The target is a bacterial protein of the MoaD/ThiS family, whose members typically serve as small sulfur carriers.

Target sequence: METIMTRILYFGRVGERLGPDGRLELPVGGLAVREIRRRLAARDEVAADALLRPDVRASVDLVVVGEDALARPDQEIAFFSLFSGG

Its site is a largely hydrophobic patch of strands and loops that takes in the end of the chain. The binder is a nanobody, numbered sequentially rather than by an antibody scheme.

Starting nanobody: EVQLVESGGGLVQTGGSLRLSCTASGSISSLISMGWYRQVPGTQYELVAGITSTGSIKYEDSVKGRFTISRDNAKNTLYLQMNSLKPEDTGMYYCAGLSLRTGSQSWGQGTQVTVSS

Predicted complex (target, then binder):
């Protein structure tokens, strides 16, 4: 299976905690958002805490998507929290 | 890119009301979320109330039942109706919104709310 090193963007509070992006090898055919989140979160405790919160959403090509959405390496993929404080 | 300007702050007595407005230079429909934040001197910012582009709303526990957030997309304006004000509501109130296009949060310069006893 061919994979491509893919830049995954982090906006808002997620970006404040993890920096502007993470990198993950994605299959050319893509992965579901829930699996992308899981793999990024598995990197360490800081990543898990930042990405697994219920208010963290995902977008693919500027459209907010659910956990079952397919995201491919040639698309813009981002994770973000809706609000900063709380 | 989107500039936000708050208004409606002022001095009010305990039990009084104020309505804050936040007017955007561009369309607020481009913002996935907007919120009101407050800071008293020497403290960190806290979310007071937030609203998403789909209409979901979140309030800080201490303001539930007293404050109401709303949005008018046609007027590019976010509102905060503040009722039953208490001295602990005193602070600088900021409007902020998140854009997916830029990946950044835009902040206004703030409006002061002072509640006297």
């Amino acid at each position: 299976m061919e994979t491509i090193m893919t830049r995954i963007l982090y906006f808002g509070r997620v970006g404040e905690r993890l920096g502007p992006d993470g990198r993950l090898e994605l299959p050319v055919g893509g992965l579901a958002v829930r699996e992308i989140r899981r793999r990024l979160a598995a990197r360490d405790e800081v990543a898990a805490d930042a990405l697994l919160r219920p208010d963290v959403r995902a977008s693919v090509d500027l459209v907010v998507v659910g956990e079952d959405a397919l995201a491919r390496p040639d698309q813009e993929i981002a994770f973000f929290s809706l609000f900063s404080g709380g | 890119e989107v500039q936000l300007v708050e208004s409606g702050g002022g001095l009010v007595q305990t039990g009084g009301s104020l309505r804050l407005s936040c007017t955007a230079s561009g369309s607020i429909s481009s913002l996935i979320s907007m919120g009101w934040y407050r800071q008293v001197p020497g403290t960190q910012y806290e979310l007071v109330a937030g609203i998403t582009s789909t209409g979901s709303i979140k309030y800080e526990d201490s303001v539930k039942g007293r404050f109401t957030i709303s949005r008018d997309n046609a007027k590019n304006t976010l509102y905060l109706q503040m009722n039953s004000l208490k001295p602990e509501d005193t602070g600088m109130y900021y409007c902020a919104g998140l854009s997916l296009r830029t990946g950044s949060q835009s902040w206004g310069q703030g409006t002061q709310v002072t509640v006297s006893s």

At the outset, the nanobody's CDR1, CDR2 and framework gather around target Leu82, Phe83 and Ser84, while Leu100 of CDR3 rests on target Phe11, Leu62 and Phe80. All structures and binding outcomes here come from computation, not experiment. Every edit is to the nanobody, and each mutant is built on and compared with the baseline, the best design so far.

Lys58 in CDR2 lies against target Phe83. How does lysine 58 to valine change predicted affinity?

Result: It probably lowers it, and the mutant has no reliable modelled pose. Lysine's long hydrocarbon stem can cover an aromatic ring that valine may be too short to reach.

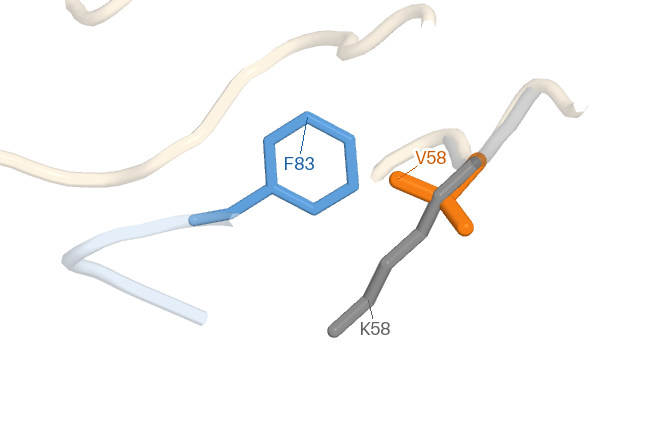
Lysine 58 to valine beside target Phe83, with the old side chain gray, the new one orange and target residues blue. Dashes in these pictures mark polar contacts in a single prediction; the text follows the consensus of the predictions, so the two can differ.

Gly50 in CDR2 grazes target Phe83. Is a colleague correct to expect poorer binding from glycine 50 to phenylalanine?

Result: Yes, predicted binding is far poorer, with no dependable pose. Glycine's lack of a side chain may be what leaves room for the target's ring.

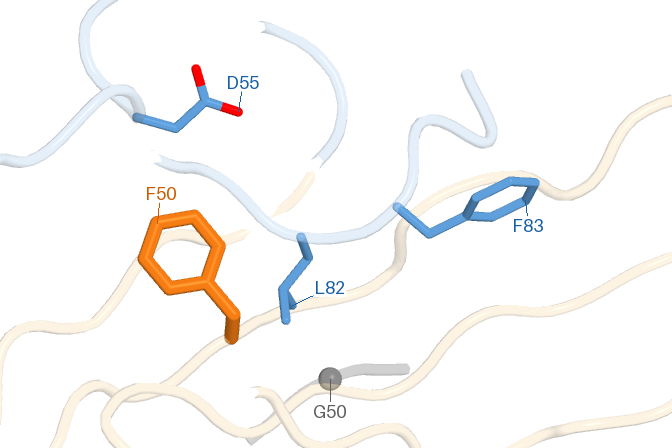
Glycine 50 to phenylalanine, with target Asp55, Leu82 and Phe83.

Ile32 in CDR1 packs against target Val64 and Leu82. Would isoleucine 32 to phenylalanine loosen the modelled grip?

Result: Yes, the predicted grip loosens greatly, and the binder cannot be placed with confidence. Both residues are hydrophobic, so the ring's size or shape is the likely trouble.

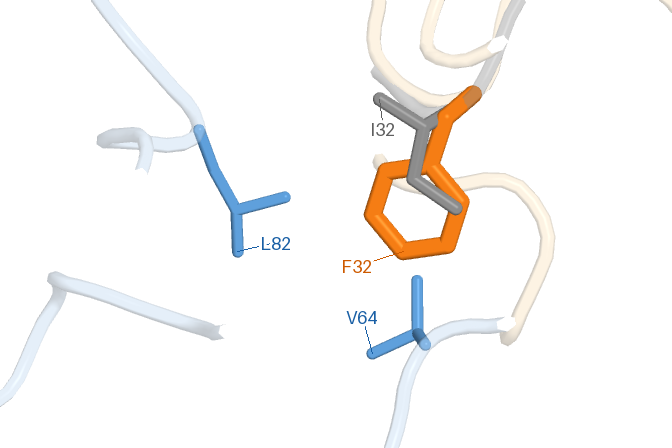
Isoleucine 32 to phenylalanine, with target Val64 and Leu82.

Ser33 in CDR1 hydrogen-bonds to the backbone of target Leu82 and packs against that residue and Phe83. Leu98 in CDR3 brushes target Phe80, Ser81 and Leu82. Does serine 33 to leucine, with leucine 98 to asparagine, compromise predicted recognition?

Result: Yes, predicted recognition suffers badly, and no clear pose emerges. Losing serine's hydroxyl could hurt, as could placing a polar amide by hydrophobic groups; the pair does not separate them.

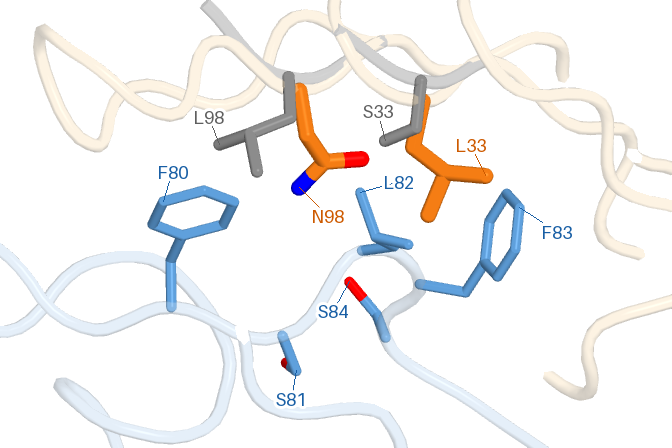
Serine 33 to leucine and leucine 98 to asparagine, with target Phe80 through Ser84.

How does glycine 50 to leucine, at the CDR2 position skimming target Phe83, change predicted affinity?

Result: It probably lowers it sharply, leaving the pose uncertain. An aliphatic side chain fares badly just as the aromatic one does, which suggests a shortage of space.

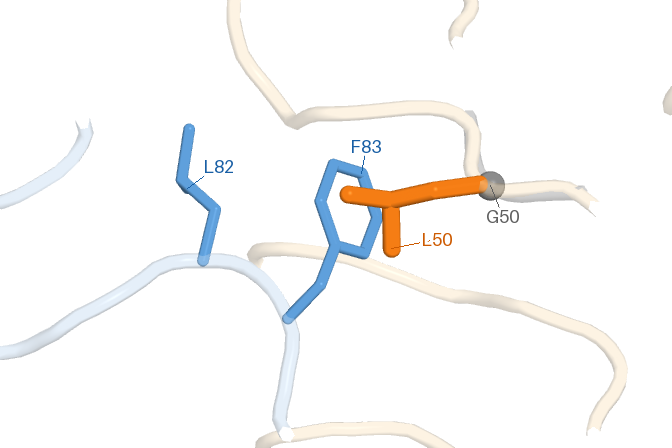
Glycine 50 to leucine, with target Leu82 and Phe83.

Binder Ser33 bonds to target Leu82, and binder Gly50 borders target Phe83. Is it true that serine 33 to lysine, with glycine 50 to tyrosine, should bind more poorly?

Result: Yes, computed binding is much weaker, without a trustworthy pose. Both edits may crowd the same stretch of target, though neither is tested alone.

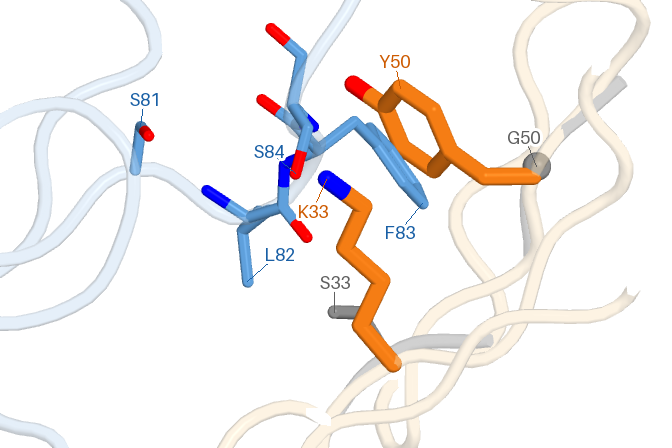
Serine 33 to lysine and glycine 50 to tyrosine, with target Ser81 through Ser84.

Gly50 and Ile51 in CDR2 both touch target Phe83 only lightly. Would glycine 50 to phenylalanine, with isoleucine 51 to methionine, cost the binder its modelled grip?

Result: Yes, the predicted grip is far looser and the pose unresolved. Phenylalanine alone does comparable harm, so methionine brings no evident rescue.

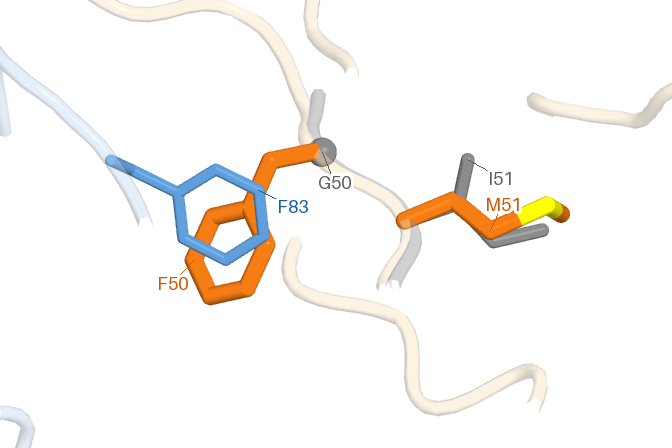
Glycine 50 to phenylalanine and isoleucine 51 to methionine, with target Phe83.

Thr52 in CDR2 rests on target Leu82 and Phe83, while Ser99 in CDR3 makes no lasting contact. Does threonine 52 to valine, with serine 99 to asparagine, compromise predicted recognition?

Result: Yes, it is severely compromised in the prediction, which finds no convincing pose. The contacts do not explain this, since valine is close to threonine in shape and suits hydrophobic neighbours. Asparagine might disturb CDR3, but neither edit is isolated.

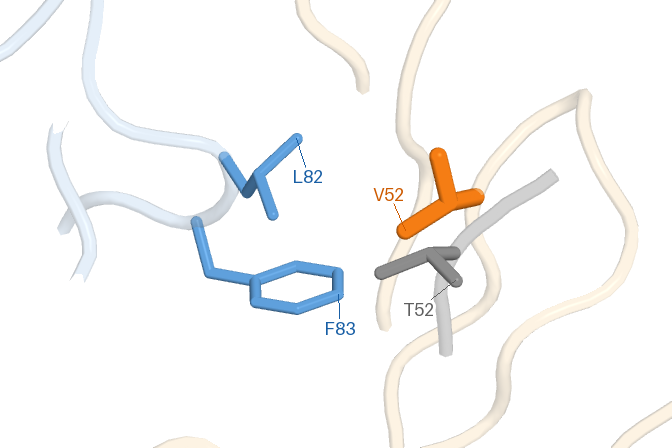
Threonine 52 to valine, with target Leu82 and Phe83.

Gly103 in CDR3 just reaches target Phe11 and Gly12. How does glycine 103 to arginine change predicted affinity?

Result: It probably raises it, and this mutant becomes the baseline. Arg103 packs against target Leu9 and Phe11 and forms a salt bridge with target Glu76. Arginine likely suits the spot because its stem covers hydrophobic surface while its charged tip reaches an acid. Elsewhere, binder Ile32 gains contact with target Phe80, and binder Leu98 with target Phe11 and Leu82.

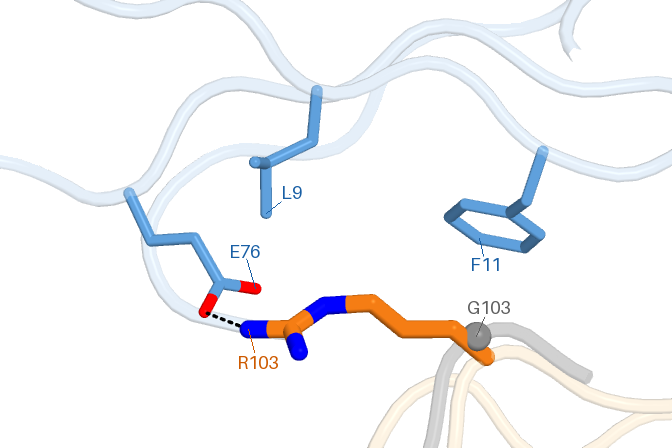
Glycine 103 to arginine, with target Leu9, Phe11 and Glu76.

Ser29 in CDR1 has no steady contact with the target. A colleague expects serine 29 to arginine to bind more poorly; does the prediction agree?

Result: No, predicted binding is comparable, and the baseline stands. Arg29 finds no steady partner either, so its charge presumably has little to act on.

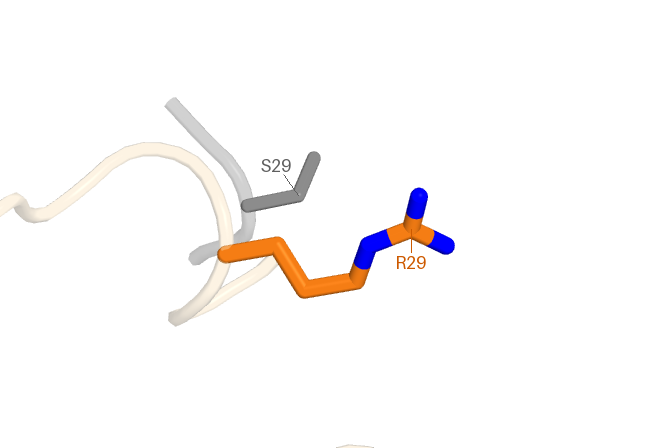
Serine 29 to arginine, with no target residue near enough to draw.

Binder Ile32 now packs against target Val64 and Phe80, while binder Thr52 only skims target Leu82 and Phe83. Would isoleucine 32 to proline, with threonine 52 to isoleucine, loosen the modelled grip?

Result: No, the predicted grip tightens, and both edits join the baseline. Pro32 keeps target Val64 but gives up Phe80, Ile52 packs against target Leu82 and Phe83, and binder Leu98 loses target Leu82. Isoleucine may fill the hydrophobic space better, and compact proline may stiffen CDR1, but the credit cannot be divided. The gain also argues against blaming the earlier valine mutant simply on the loss of threonine's hydroxyl.

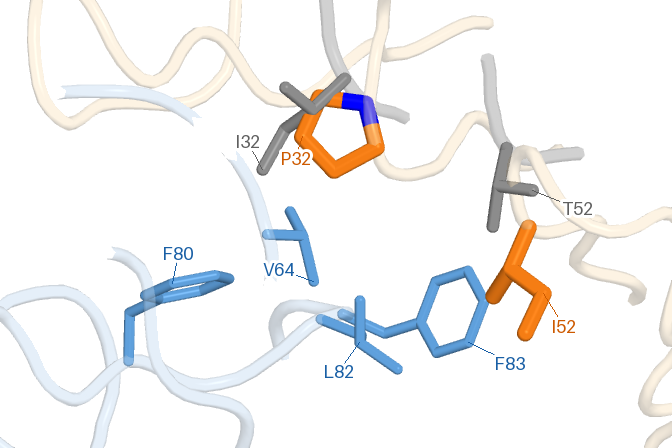
Isoleucine 32 to proline and threonine 52 to isoleucine, with target Val64, Phe80, Leu82 and Phe83.

Binder Ser29 remains clear of the target, whereas Gln105 in CDR3 hydrogen-bonds to target Ser84. Does serine 29 to arginine, with glutamine 105 to phenylalanine, compromise predicted recognition?

Result: Yes, predicted recognition falls steeply, with no credible pose. The arginine is about neutral on the previous baseline, so suspicion falls on phenylalanine, which cannot make that hydrogen bond.

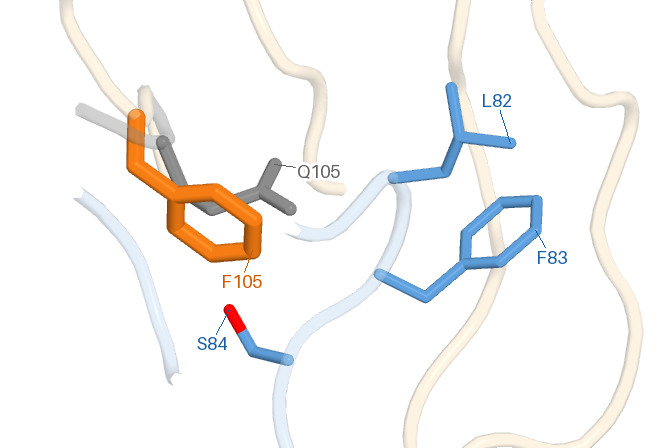
Glutamine 105 to phenylalanine, with target Leu82, Phe83 and Ser84.

Met34 in CDR1 has only a glancing contact with target Phe83. How does methionine 34 to leucine change predicted affinity?

Result: It probably lowers it a great deal, and the pose becomes unreliable. So slight a contact does not explain the loss. This position usually points into a nanobody's core, where a branched replacement might shift CDR1.

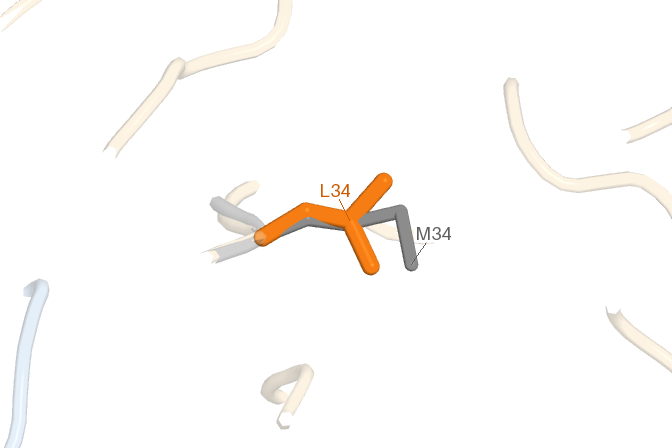
Methionine 34 to leucine, with no target residue near enough to draw.

Binder Gln105 hydrogen-bonds to target Ser84. Is it true that glutamine 105 to phenylalanine, on its own, should bind more poorly?

Result: Yes, computed binding is far weaker, again without a settled pose. This edit is enough to account for the loss seen alongside Arg29. The missing polar group, the added bulk or both may be responsible.

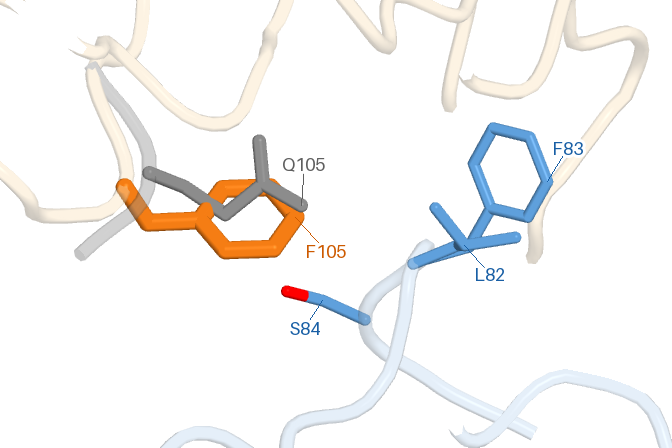
Glutamine 105 to phenylalanine, beside target Leu82, Phe83 and Ser84.

Binder Met34 grazes target Phe83, and Ser104 in CDR3 has no lasting contact. Would methionine 34 to leucine, with serine 104 to aspartate, weaken the modelled grip?

Result: Yes, the predicted grip weakens drastically, and placement is uncertain. Leucine alone causes a large loss, so this says little about aspartate.

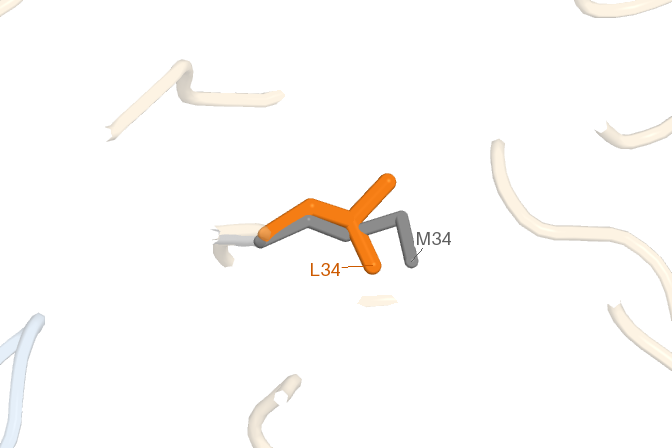
Methionine 34 to leucine, shown with no target residue in range.

Binder Gly50 lies at the edge of target Phe83, and binder Leu100 nestles among target Phe11, Ser59, Leu62 and Phe80. Does glycine 50 to glutamate, with leucine 100 to tyrosine, compromise predicted recognition?

Result: Yes, the predicted loss is large, and no firm pose is found. Glutamate puts bulk and charge where other side chains also fare badly, and tyrosine may overfill leucine's niche. Either could be enough.

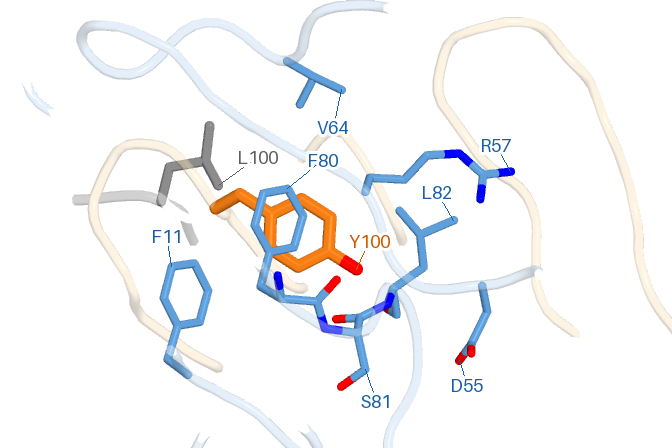
Leucine 100 to tyrosine, with surrounding target residues including Phe11, Arg57, Val64 and Phe80.

Neither Thr54 in CDR2 nor Ser104 in CDR3 touches the target steadily. How does threonine 54 to aspartate, with serine 104 to aspartate, change predicted affinity?

Result: It probably raises it, and both edits are kept. Neither aspartate makes a steady contact, so the contacts do not explain the gain. Loop shape or longer-range electrostatics might, and either edit could be the source.

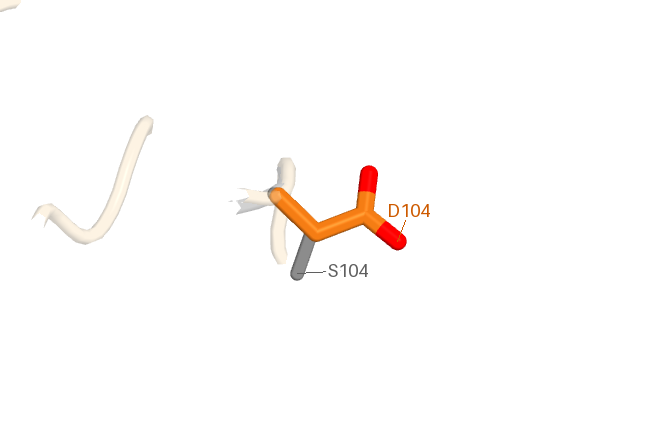
Serine 104 to aspartate, with no target residue near enough to draw.

This last mutant is the best overall, carrying Pro32, Ile52, Asp54, Arg103 and Asp104. Its modelled interface is confident, and it is predicted to bind far better than the starting nanobody.

Final nanobody: EVQLVESGGGLVQTGGSLRLSCTASGSISSLPSMGWYRQVPGTQYELVAGIISDGSIKYEDSVKGRFTISRDNAKNTLYLQMNSLKPEDTGMYYCAGLSLRTRDQSWGQGTQVTVSS

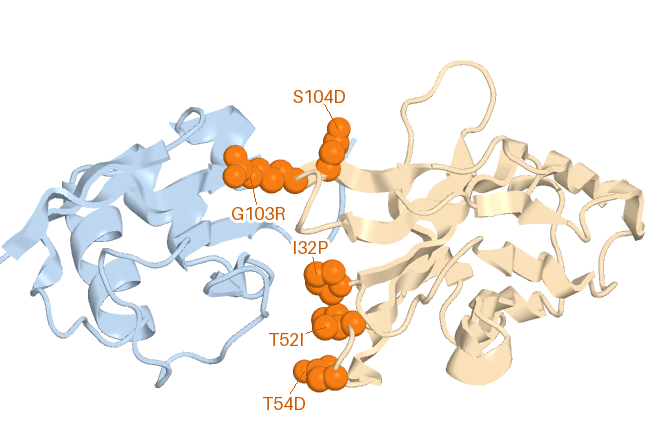
The final complex, with the target pale blue, the binder pale orange and side chains that differ from the start as orange spheres.

The predictions favor a close hydrophobic fit around target Leu82 and Phe83, supplied by binder Ile52 and, against Phe83, framework Leu47. Beside these, the small polar Ser33 and framework Tyr37 hydrogen-bond to the backbone of target Leu82 and Ser84, respectively. Compact Pro32 meets target Val64. In CDR3, aliphatic Leu98 and Leu100 cover target Phe80, with Leu100 also reaching target Phe11, Ser59, Leu62 and Val63. Position 103 wants a long, positive side chain: arginine, lying on target Phe11 and pairing with target Glu76, is the one edit that improves predicted binding by itself. The aspartates at binder positions 54 and 104 are favored as a pair, for unclear reasons.

The predictions disfavor bulk at binder Gly50, phenylalanine at 32 or 105, leucine at 34 and valine at 58, although neither Lys58 nor Gln105 is among the final model's steady contacts. Binder Ser33, Leu98 and Leu100 are best kept too, with the caveat that they are changed only alongside other edits.